Designing a minibinder for a Corynebacterium ImmA/IrrE family metallo-endopeptidase

The starting design is a helical minibinder of 77 residues: NKKKKKEEEEEEEEELFEEFKRFFLKMLKNAPEAKKEELHSIFADAVDKAEDIESPKERQKFMVEKLMELIIAAKKQ

Its target is an ImmA/IrrE family metallo-endopeptidase from Corynebacterium: MGITVEDDYHGHLHPGDLGGYIHHNRLILLDPTLGAVNRRCTLAHELAHAIRGDIPSGNPHFDARAERAADQIAAELLISPTEYAAAETIYGPHTGAIARELGVTTHLLTVWRELFERARA

All structures here are computed models, so every binding outcome is a prediction rather than a measurement.

The binder rests on the target through helices 1 and 3. On helix 1, F20, F23 and M27 cover a hydrophobic patch formed by target L43, A44, L47, L77 and L78, while the binder's K26, K29 and N30 make polar contacts between target E76 and E83. On helix 3, V64, M68 and I71 meet target I3, A50, I51 and L77, and the binder's K75 pairs with target E76.

Each step mutates the incumbent, the best design so far. Residues belong to the binder unless marked as the target's.

1. Problem: What follows from F to I at position 23 with K to R at position 75? Solution: The ranking hardly moves, and the incumbent stays. R75 preserves the salt bridge to target E76. F23 lies against target A44, L47 and L78, whereas I23 only grazes that patch, so the contacts alone do not explain the tie.

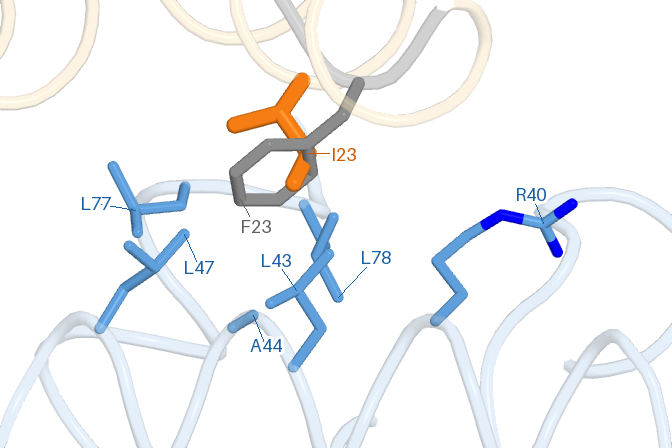
F to I at position 23, with the old side chain gray, the new one orange and target residues, including L47 and L78, blue. Throughout, dashed lines are the polar contacts of just the one model drawn; the text goes by what most predictions agree on, which may be fewer bonds.

2. Problem: How does K to E at position 75, on helix 3, fare? Solution: It is predicted to impair binding. The variant has no reliable pose, but a likely cause is that a salt bridge with target E76 gives way to repulsion between acids.

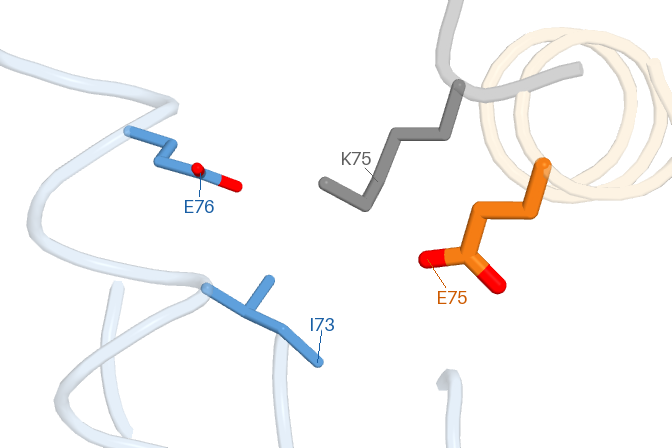
K to E at position 75, beside target I73 and E76.

3. Problem: What happens with E to W at position 19 and F to A at position 20? Solution: The pair ranks far lower and cannot be placed confidently. E19 only brushes target R40, while F20 covers target L43. Adding bulk, removing that cover, or both could be responsible.

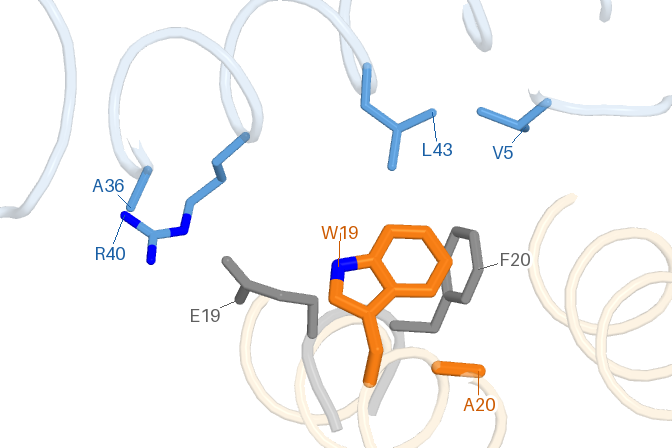
E to W at position 19 and F to A at position 20, overlaid on the earlier pose near target R40 and L43.

4. Problem: Does I to M at position 71 matter? Solution: Predicted binding is essentially unchanged. Both side chains touch target I51 and L77, suggesting that this hydrophobic site accepts either shape.

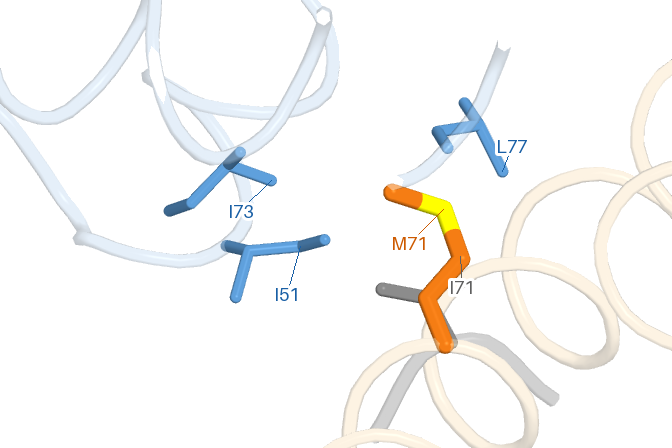
I to M at position 71, with target I51, I73 and L77.

5. Problem: What does F to V at position 23 do? Solution: It is predicted to destabilize the complex greatly, and the pose becomes uncertain. Valine may be too short to replace the ring against target A44, L47 and L78, although isoleucine, just one carbon larger, is tolerated alongside R75 in step 1.

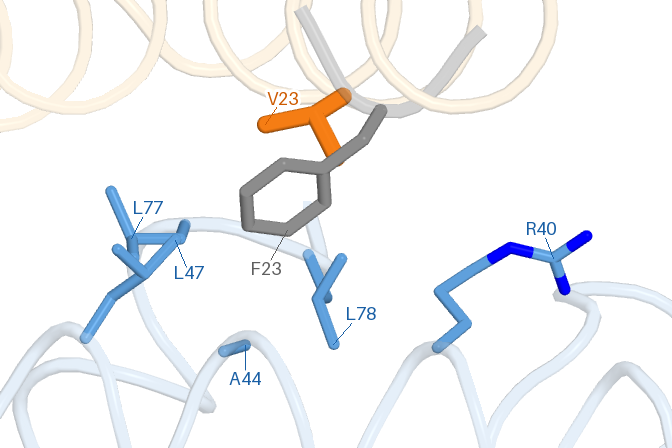
F to V at position 23, overlaid on the earlier pose near target A44, L47 and L78.

6. Problem: How do F to N at position 23 and M to S at position 68 fare together? Solution: They score far below the incumbent, with no dependable pose. Both helices lose a hydrophobic side chain: F23 from the leucine patch, and M68 from target I3, A50 and I51. Small polar replacements probably suit these surfaces poorly, though their effects cannot be separated.

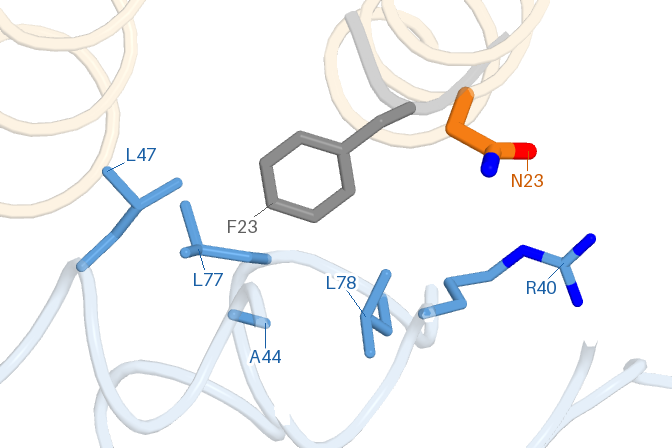
F to N at position 23, overlaid on the earlier pose near target L47 and L78.

7. Problem: What comes of K to N at position 29 with N to W at position 30? Solution: Predicted binding is much weaker, and the placement is unresolved. N29 cannot keep lysine's salt bridge to target E83, and tryptophan lacks the small amide that hydrogen-bonds to the backbone of target E76 and I79. Either mutation could contribute.

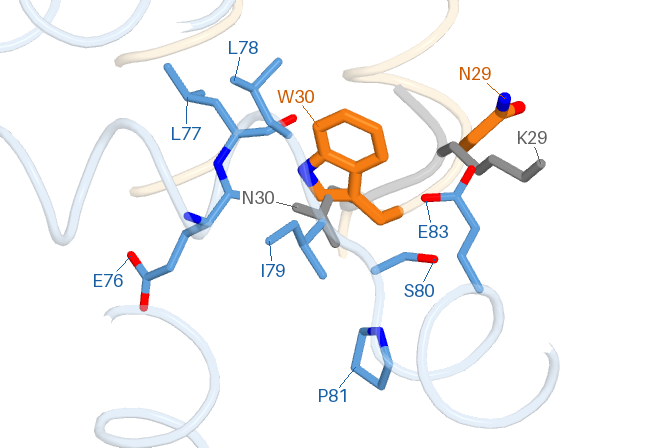
K to N at position 29 and N to W at position 30, overlaid on the earlier pose near target E76, I79 and E83.

8. Problem: Where does L to K at position 16 plus F to W at position 23 rank? Solution: Far lower, without a trustworthy pose. L16 lies at the edge of target R39, which might repel a lysine, and tryptophan may overfill the space that F23 occupies.

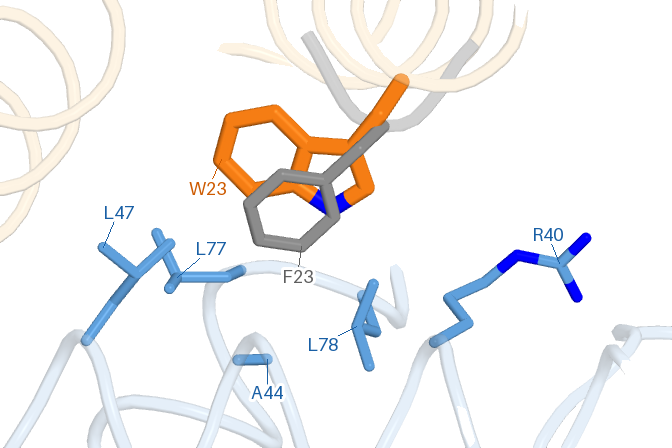
F to W at position 23, overlaid on the earlier pose near target A44 and L47.

9. Problem: What about K to E at position 26 with N to Q at position 30? Solution: This is predicted to impair binding severely, and no clear pose emerges. K26 bonds to the backbone of target L78 and pairs with target E83, which glutamate would be expected to repel. Glutamine may also be too long to reproduce N30's backbone bonds.

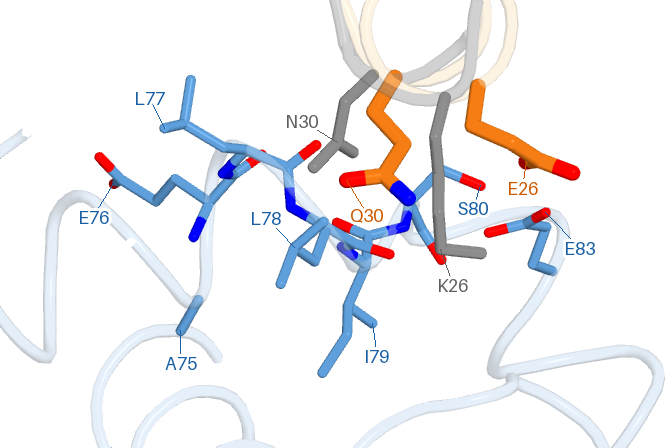
K to E at position 26 and N to Q at position 30, overlaid on the earlier pose near target L78, I79 and E83.

10. Problem: How does F to L at position 23 compare? Solution: It scores about level with the incumbent. L23 leans on target L43 instead of target A44, L47 and L78, while F20 gains target V5. Leucine seems large and hydrophobic enough to support an alternative packing.

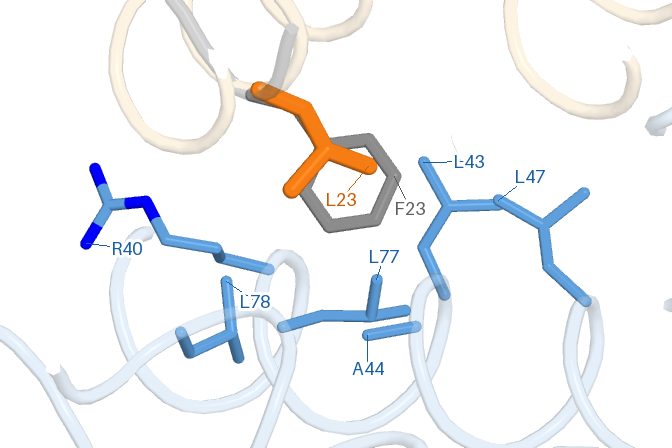
F to L at position 23, among target L43, A44, L47 and L78.

11. Problem: What is the effect of K to E at position 29? Solution: It is predicted to improve binding greatly, and this variant becomes the incumbent. Position 29 gives up its salt bridge with target E83 to touch and hydrogen-bond with target S80. The binder's K26 gains contact with target I79 and S80, and its F20 shifts from target L43 to L47. A closer fit along this loop plausibly outweighs the lost charge pair.

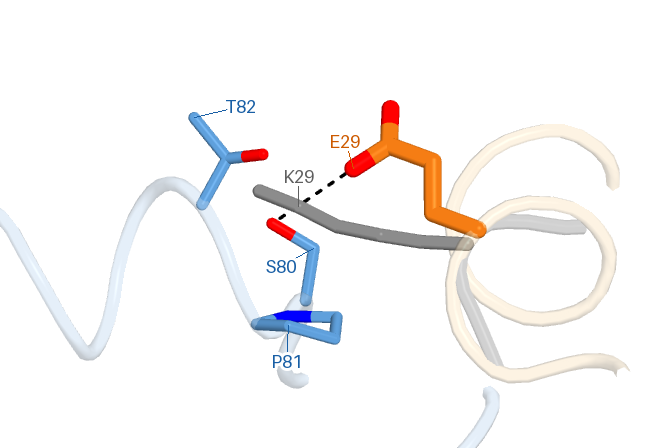
K to E at position 29, with the old binder overlaid on the new pose near target S80, P81 and T82.

12. Problem: With E29 carried forward, what does E to Y at position 13 do? Solution: The rank is about the same, so the mutation is not kept. Contacts shuffle elsewhere, but neither side chain at this helix 1 site steadily engages the target.

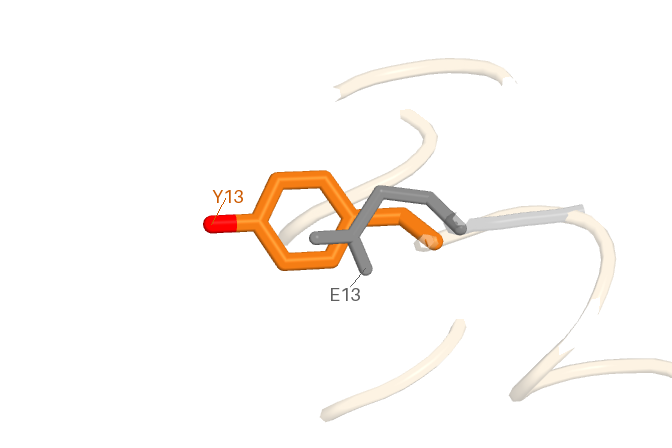
E to Y at position 13, with no target residue close enough to draw.

13. Problem: Does F to Y at position 20 alter the prediction? Solution: Hardly, and the incumbent remains. Either ring sits against target L47, so the added hydroxyl appears to be accommodated without benefit.

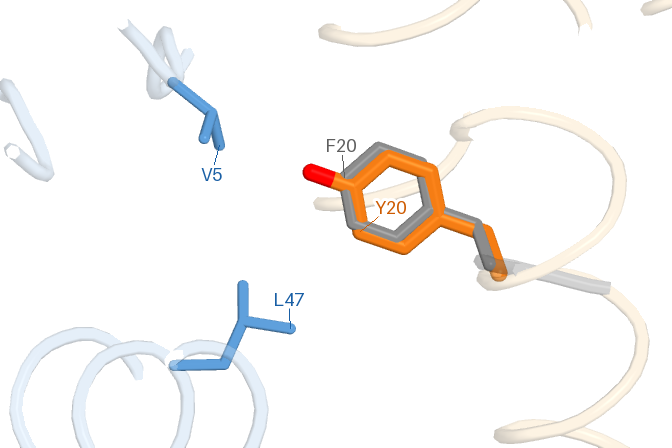
F to Y at position 20, near target V5 and L47.

14. Problem: What results from F to L at position 17 with K to A at position 75? Solution: The variant scores far below the incumbent. Alanine removes the salt bridge to target E76, echoing step 2. Position 17 has no stable target contact before or after, but might support the binder's own fold, so neither mutation takes sole blame.

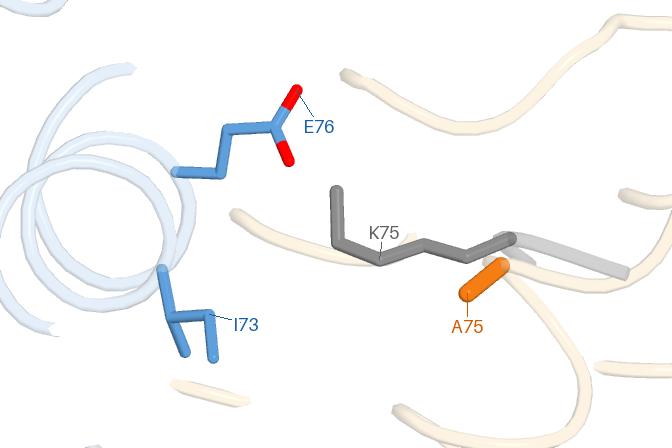
K to A at position 75, beside target I73 and E76.

15. Problem: How does N to G at position 30 fare? Solution: Predicted binding is weaker. N30 hydrogen-bonds to target W112 and the backbone of target E76 and I79, whereas glycine merely skims target P81. The missing amide is a likely cause, and glycine may also loosen the helix.

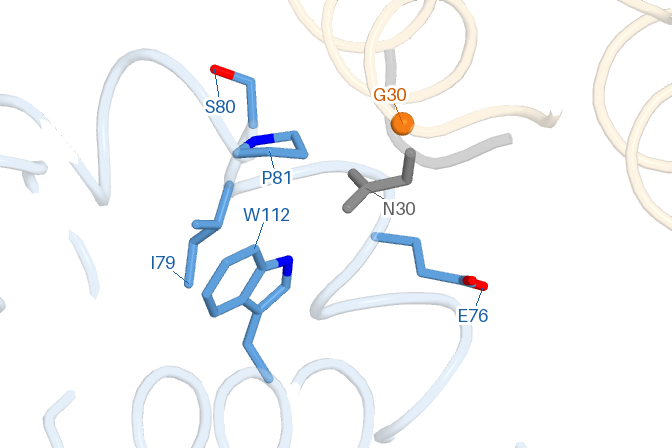
N to G at position 30, with target E76, I79, P81 and W112.

16. Problem: What happens when F to L at position 23 accompanies L to I at position 67? Solution: Together they are predicted to destabilize the complex greatly. L23 touches target L77 and L78 but abandons target L43, A44 and L47. Position 67 loses target I51 and L77, and the binder's K26 loses its backbone bond to target L78. L23 is tolerated in step 10, but in an earlier incumbent, so I67 is not isolated as the cause.

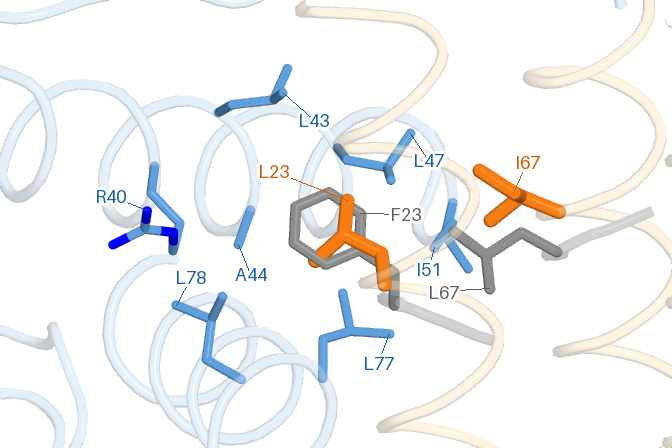
F to L at position 23 and L to I at position 67, among target L47, I51 and L77.

17. Problem: Where does R to Y at position 22 rank? Solution: It ranks lower. R22 scarcely reaches target L77, while tyrosine settles against target R40 and L78. However, F20 loses target L47, and K26 loses its backbone bond to target L78. The new ring seems to gain contact at its neighbors' expense.

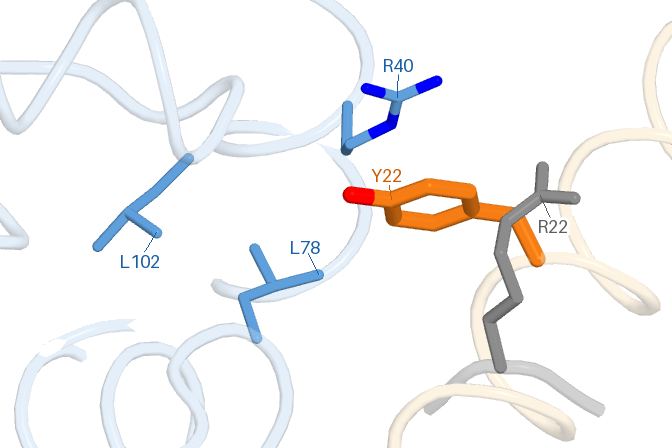
R to Y at position 22, near target R40 and L78.

18. Problem: What follows from K to E at position 57 with M to L at position 68? Solution: The pair is predicted to impair binding. Position 57 loses its light contact with target T4, V5 and E6, perhaps through repulsion by that glutamate. Position 68 keeps target I51 but loses target M1, and Q60 no longer bonds to the backbone of target V5. Either mutation may loosen helix 3's hold.

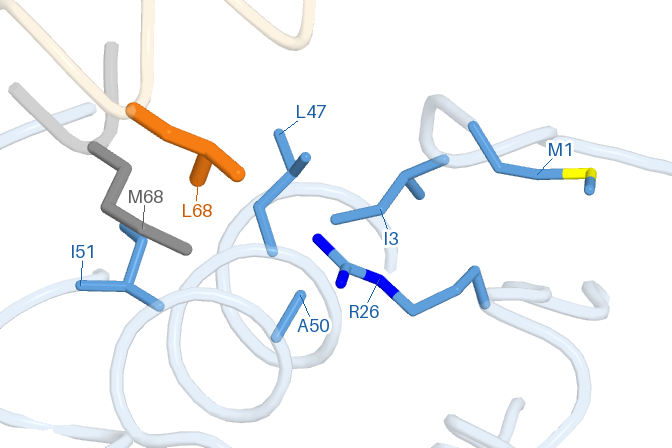
M to L at position 68, near target M1, I3 and I51.

19. Problem: How do K to S at position 61 and I to V at position 71 fare? Solution: They score above the incumbent, and both are kept. S61 retains contact with target G2 but drops target T4, while V71 meets target I51 as isoleucine does. Smaller side chains might help helix 3 settle, but the contacts offer no clear explanation, and neither mutation is tested alone.

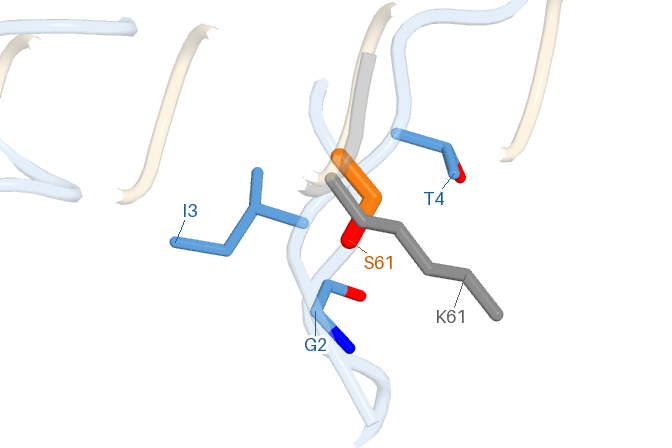
K to S at position 61, beside target G2, I3 and T4.

The best design overall keeps the mutations of steps 11 and 19, giving E29, S61 and V71. It ranks far higher than the start and has a confidently modeled interface.

Its sequence is: NKKKKKEEEEEEEEELFEEFKRFFLKMLENAPEAKKEELHSIFADAVDKAEDIESPKERQSFMVEKLMELVIAAKKQ

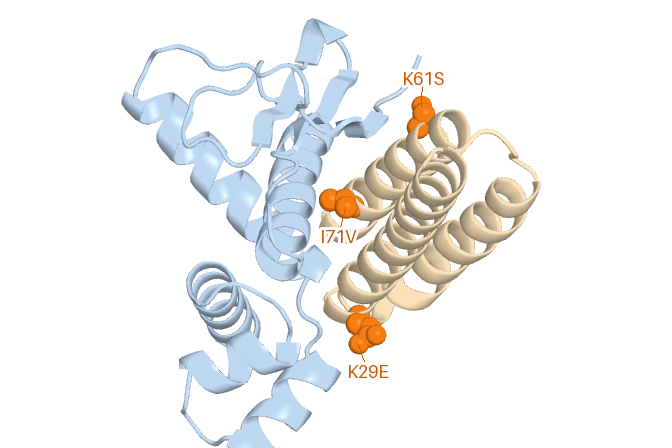
The final complex, with the target pale blue, the binder pale orange and the side chains that differ from the start as orange spheres.

For this target, the predictions favor a hydrophobic center bordered by specific polar contacts. On helix 1, phenylalanine or tyrosine at position 20 covers target L47. Phenylalanine at position 23 spans target L43, A44, L47 and L77, with leucine or isoleucine tolerated in some settings. On helix 3, hydrophobic V64, L67, M68 and V71 cover target I3, L47, I51 and L77, and position 71 accepts several shapes.

Around that center, the models favor lysine at position 26 for target L78 and E83, glutamate at 29 for target S80, asparagine at 30 for the backbone of target E76 and I79, and a positive charge at 75 for target E76. They disfavor valine at 23, glycine at 30, glutamate at 75 and tyrosine at 22. Paired mutations also caution, less conclusively, against polar or oversized residues at 23, alanine at 20, an acid at 26 and isoleucine at 67.